Client: The target is a DUF2442 domain-containing protein from an unclassified Sulfuricurvum, possibly just one domain of it: MNTLISKIELDTKILVYLNSGDVLTLPYSYTKRIEQSSMSQLLNHHLIGGGRGIHFDDIDEDISLEGIIDYKLKHELVLSHCA

The starting design is a 94-residue minibinder: MTIDVPVSTAEEARRVVERYMSPEQARLVVEAIRRILRENPDYRLEFIAFDVTPDLVEGLVKIRHRRTGGYRIYYVRVRRRGGGYDVVVREVKH

A model of the two together, with the target as the first chain:
Amino acid sequence: MNTLISKIELDTKILVYLNSGDVLTLPYSYTKRIEQSSMSQLLNHHLIGGGRGIHFDDIDEDISLEGIIDYKLKHELVLSHCA
Amino acid sequence: MTIDVPVSTAEEARRVVERYMSPEQARLVVEAIRRILRENPDYRLEFIAFDVTPDLVEGLVKIRHRRTGGYRIYYVRVRRRGGGYDVVVREVKH
């Protein structure tokens, strides 16, 4: 099954919606460029590769679904083991 | 239109993109892929995923390390600008 991003929303965190119905959250510190950006800059984005990634037009920054998943696994796995 | 296919070599990628892109778009995309592979000699191509319109080809190229299984993803954009093209190739950090 090909899991893809269907959209993102900018809330207190970045909400990454998947075509599975799942939602992944990312902090705005996920990349330095994203962290340094205004909300209006980040609102200008689009899916790339049918949902394999997202391009933020105003800041010329990219993030990939595979990178997002790796980030979540690393950070969630670490938290689980530390408890 | 979206291309999203596994490919192992630049030649396989060329055969795919030539079916869906103009000759010049395909040439520039293949050149970008070959540059990525030259810059990463221990990696092999794994997939390409591109959105294609007459004025813009934009997508991701994934490569995987032959021994460790680590990967890198590159953003590639070919945009028509007047009589030529503006090409961006940039690694997506993760």

Where do they meet?

Consultant: The binder's strands cover target strand residues, including His46, Ile48, Arg52 and an acidic stretch from Asp60 to Asp62, and reach a helix bearing Glu66 and Asp70. All structures and binding effects here are predicted rather than measured, and may be mistaken.

Client: The first step changes glutamate 58 to aspartate. What happens?

Consultant: Glu58, on the binder's third strand, hydrogen-bonds to target His46 and rests against it and Ile48. The variant ranks far worse. Aspartate keeps the hydrogen bond but loses the packing, probably because it is shorter.

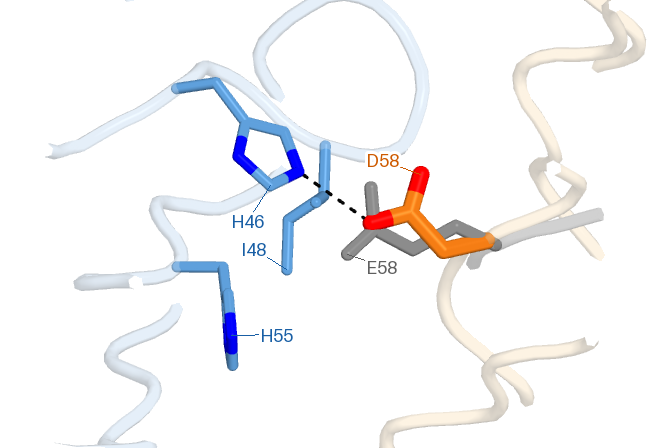
Glutamate 58 to aspartate near target His46, Ile48 and His55, with the old side chain gray, the new orange and target residues blue. Here and below, any dashes link polar atoms that lie close in one sampled model; the description keeps to bonds found in a majority of the models.

Client: And lysine 93 to leucine?

Consultant: This loop residue has no lasting target contact. The change ranks better and is kept. Leucine makes no steady contact either, but binder His94 now meets target Tyr30 and Thr31, while binder Arg77 loses its salt bridge to Asp60. The benefit may come from repositioning the tail.

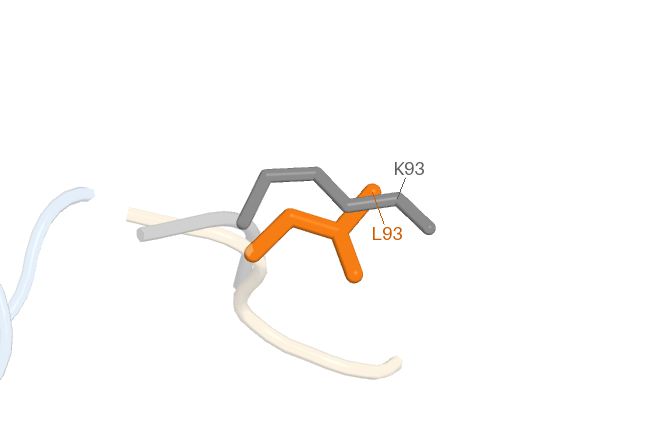
Lysine 93 to leucine, with no target residue close enough to draw.

Client: What about glutamate 58 to lysine?

Consultant: In the best design so far, Glu58 still hydrogen-bonds to target His46. Lysine is predicted to weaken binding greatly, and no reliable pose emerges. Together with aspartate, this suggests that both length and charge matter.

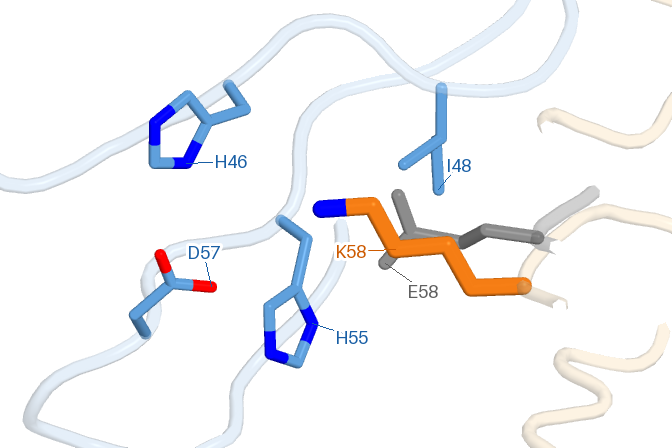
Glutamate 58 to lysine, beside target His46, Ile48, His55 and Asp57.

Client: How does phenylalanine 47 to arginine fare?

Consultant: Phe47, on the second strand, lies against target Arg52. The change is expected to enhance affinity and carries forward. Arg47 keeps that contact despite the like charges, and binder Asp4 now also packs against Arg52. Its negative charge may offset the repulsion.

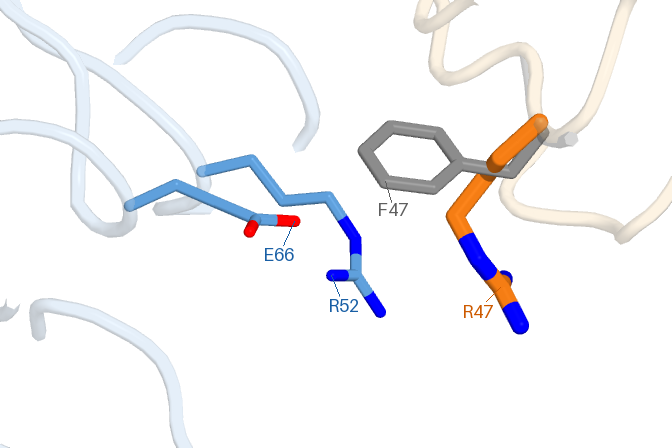
Phenylalanine 47 to arginine, with target Arg52 and Glu66.

Client: And lysine 62 to glutamate?

Consultant: Lys62, on the third strand, forms a salt bridge with target Glu66. This step ranks worse. Two acids now face each other and probably repel, and binder Tyr71 loses its hold on target Asp70.

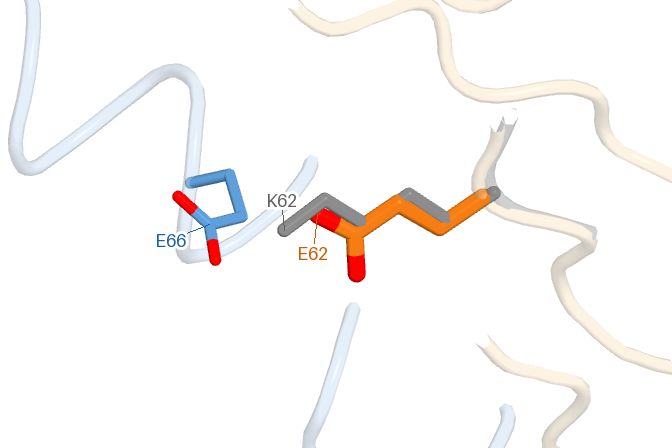
Lysine 62 to glutamate, beside target Glu66.

Client: What does aspartate 4 to tryptophan do?

Consultant: Asp4, on the first strand, touches target Arg52 and pairs with its charge. Tryptophan is expected to reduce affinity sharply. The complex cannot be placed with confidence; the missing charge or added bulk could be responsible.

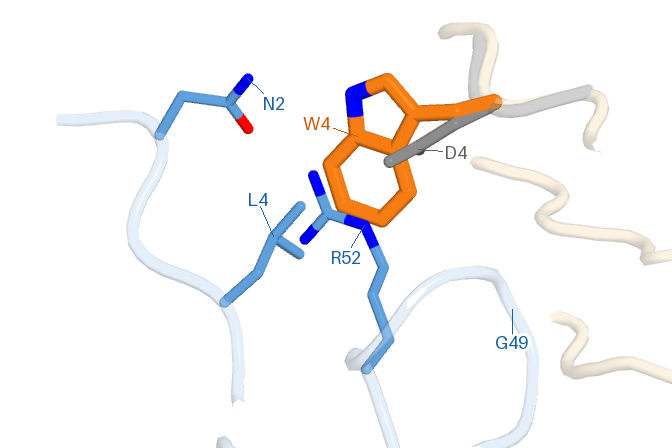
Aspartate 4 to tryptophan, overlaid on the earlier pose, with target Asn2, Leu4, Gly49 and Arg52.

Client: And valine 92 to arginine?

Consultant: Val92, in the binder's tail, nestles against target Asp62 and Ile63. The variant ranks far worse. Arginine gains salt bridges to target Glu61 and Asp62 but loses Ile63, and binder Ala49 leaves target Gly49. A close fit seems to matter more here than extra charge pairs.

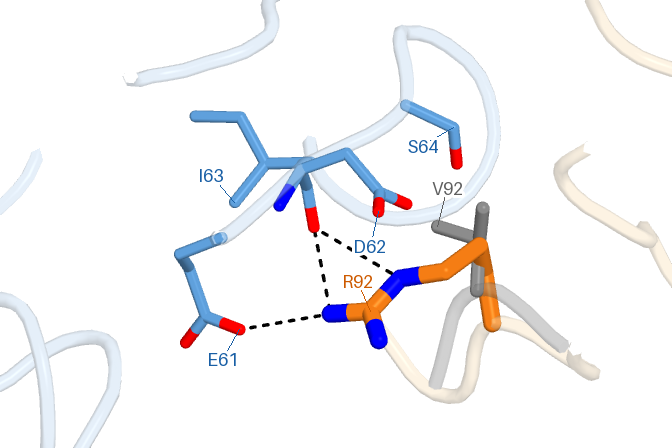
Valine 92 to arginine, with target Glu61, Asp62, Ile63 and Ser64.

Client: What about aspartate 4 to glutamate?

Consultant: This again replaces the salt-bridge partner of target Arg52. Binding is predicted to weaken greatly, with no trustworthy pose. Since the charge is preserved, the extra length is the likely problem.

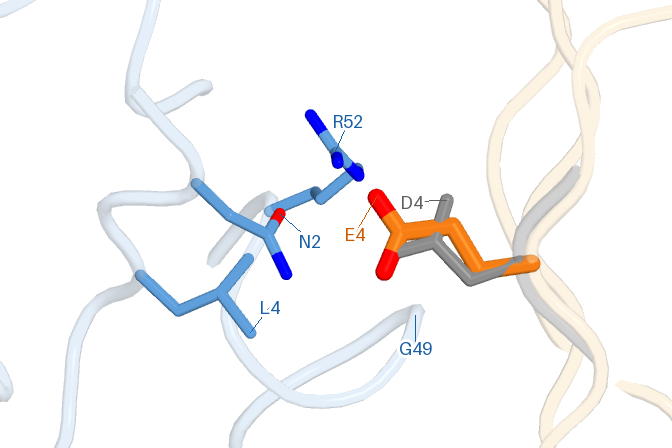
Aspartate 4 to glutamate, overlaid on the earlier pose, with target Asn2, Leu4, Gly49 and Arg52.

Client: How about tyrosine 20 to glutamate?

Consultant: Tyr20 sits in the binder's first helix, without steady target contact. The change ranks far worse. Glutamate makes none either, yet binder His94 shifts from target Tyr30 and Thr31 to Gly67. The binder's fold may be disturbed, though direct contacts offer no explanation.

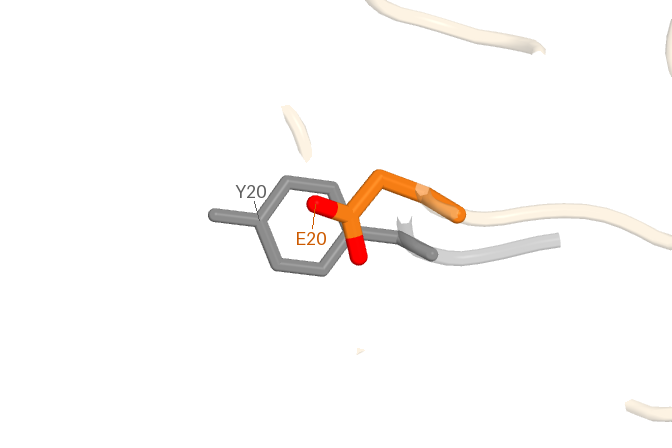
Tyrosine 20 to glutamate, with no target residue near enough to show.

Client: And valine 92 to isoleucine?

Consultant: Valine still sits against target Asp62 and Ile63. Isoleucine is expected to reduce affinity substantially, and its pose is uncertain. Both larger replacements fare poorly, suggesting there is little spare room.

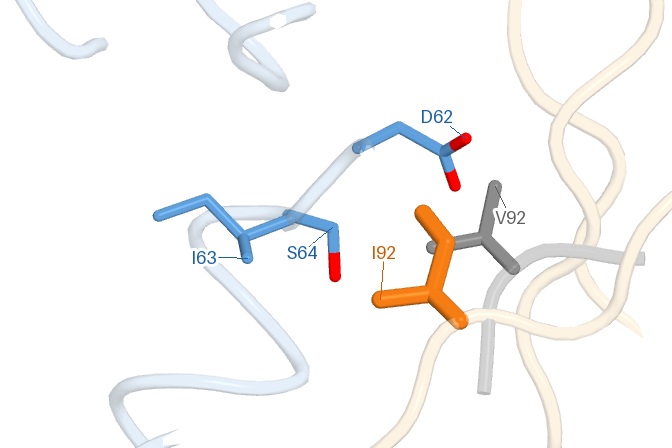
Valine 92 to isoleucine, beside target Asp62, Ile63 and Ser64.

Client: What comes of leucine 60 to valine?

Consultant: Leu60, on the third strand, touches target Ile48 and Arg52. This step ranks far worse and yields no dependable pose. Valine is also hydrophobic, but probably too short to fill that space.

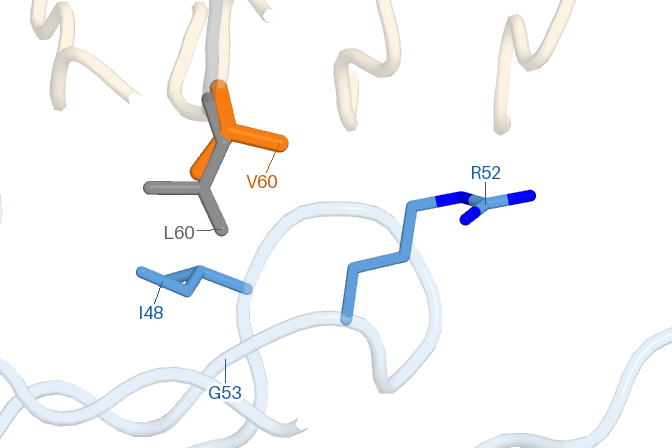
Leucine 60 to valine, with target Ile48, Arg52 and Gly53.

Client: And tyrosine 75 to arginine?

Consultant: Tyr75, on the fourth strand, lies against target Ile48, His55 and Asp62. The change is predicted to strengthen binding and joins the best design so far. Arginine gives up Ile48 but keeps the other contacts and adds a salt bridge to Asp62. Its charge likely suits this acidic patch.

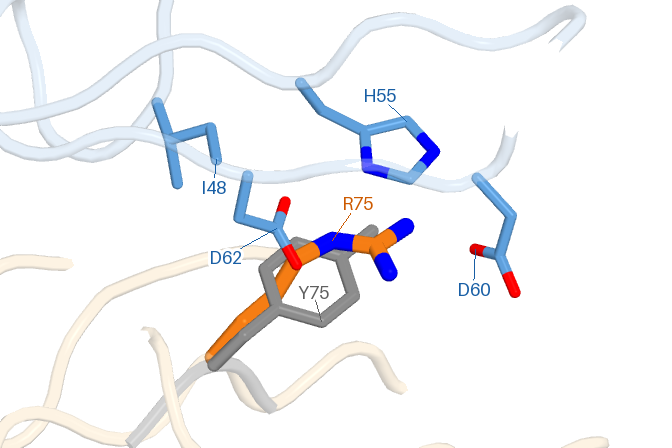
Tyrosine 75 to arginine, with target Ile48, His55, Asp60 and Asp62.

Client: What about alanine 49 to leucine?

Consultant: Binder Ala49, on the second strand, meets the target's loop at Gly49. Leucine ranks far worse, leaving the binding arrangement unclear. A larger side chain probably cannot fit so near the target's backbone.

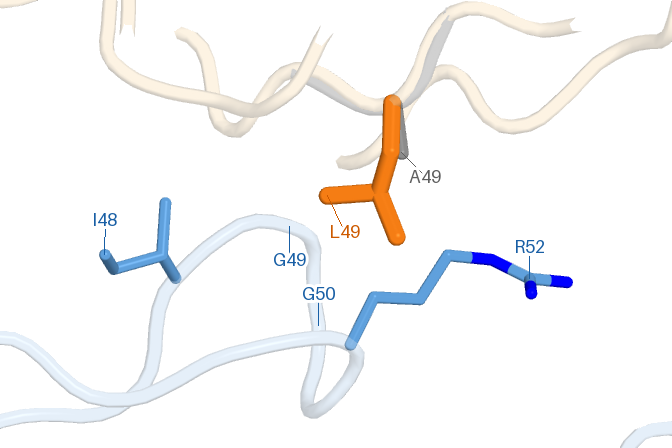
Alanine 49 to leucine, overlaid on the earlier pose, with target Ile48, Gly49, Gly50 and Arg52.

Client: How does glycine 59 to glutamate do?

Consultant: Gly59, on the third strand, only grazes target Ile48. The change is predicted to weaken binding markedly. Glutamate finds no steady partner, and binder Asp51 loses its hydrogen bonds to the backbone of target Gly49 and Gly50, which binder Thr2 now touches. The added side chain may shift the sheet.

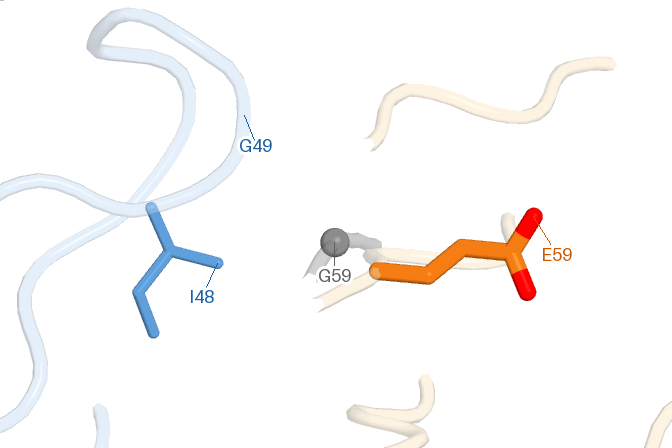
Glycine 59 to glutamate, beside target Ile48 and Gly49.

Client: And threonine 9 to serine?

Consultant: Thr9 is in a binder loop with no persistent target contact. The variant ranks about the same and is not kept. Serine also makes no steady contact, so this mild swap probably leaves the interface alone.

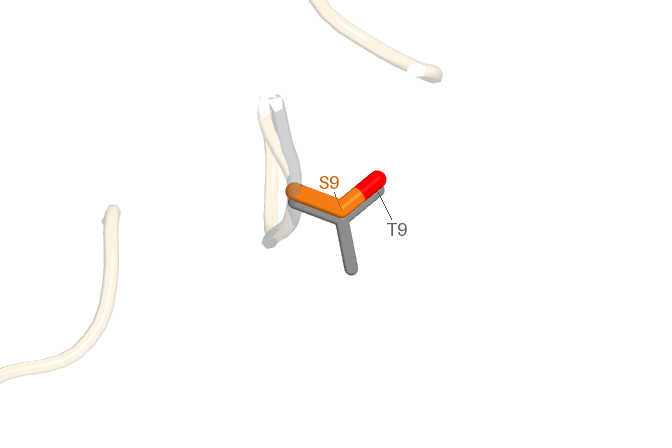
Threonine 9 to serine, with no target residue within drawing range.

Client: What about aspartate 4 to phenylalanine?

Consultant: Asp4 remains paired with target Arg52. Phenylalanine is expected to reduce affinity greatly, and gives no credible pose. Alongside tryptophan and glutamate, this points to a need for a short acidic side chain.

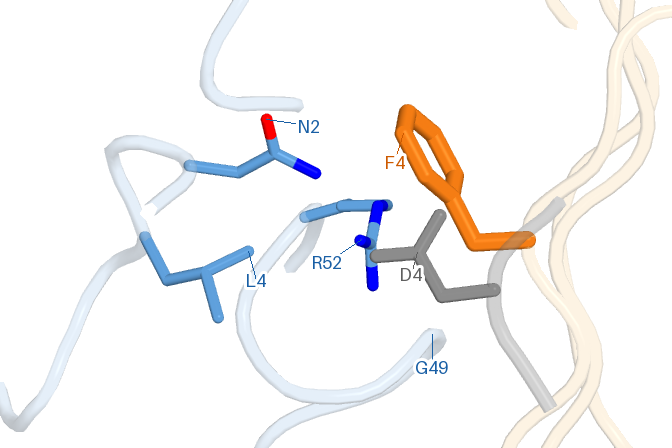
Aspartate 4 to phenylalanine, overlaid on the earlier pose, with target Asn2, Leu4, Gly49 and Arg52.

Client: Which design is best overall?

Consultant: The one combining lysine 93 to leucine, phenylalanine 47 to arginine and tyrosine 75 to arginine. It ranks far better than the start, with a confidently predicted interface: MTIDVPVSTAEEARRVVERYMSPEQARLVVEAIRRILRENPDYRLERIAFDVTPDLVEGLVKIRHRRTGGYRIYRVRVRRRGGGYDVVVREVLH

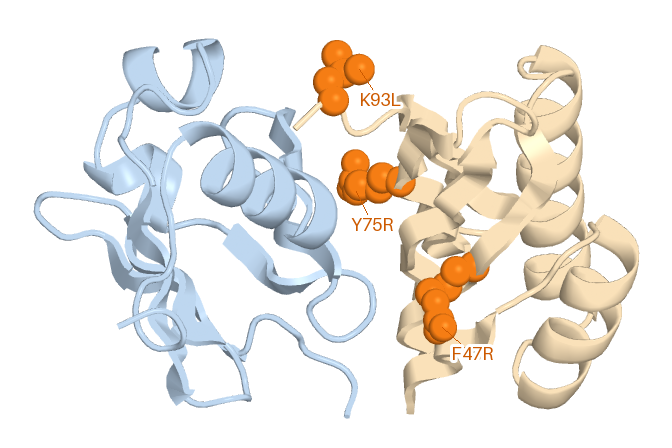
The final complex, with the target pale blue, the binder pale orange and the changed side chains as orange spheres.

Client: So what does this target want from a binder?

Consultant: The predictions favor a closely fitted sheet with well-placed charges. That means a short acid at binder position 4 for target Arg52, the longer Glu58 for His46, and positive Lys62 and Arg75 for Glu66 and Asp62. Nonpolar contacts need particular sizes: small Ala49 against target Gly49, Leu60 against Ile48 and Arg52, and compact Val92 against Asp62 and Ile63.

They also favor binder Arg47 beside target Arg52, despite the charge, and Leu93, perhaps for setting His94 against target Tyr30 and Thr31. Binder Asp51, Tyr71 and Arg90 hydrogen-bond to the target's backbone, though no step tests them directly.

Avoid reversing the charges at binder positions 58 and 62, introducing glutamate at 20 or 59, or resizing the side chains at 4, 49, 58, 60 and 92. At several of these, a difference of a single carbon is predicted to weaken binding greatly.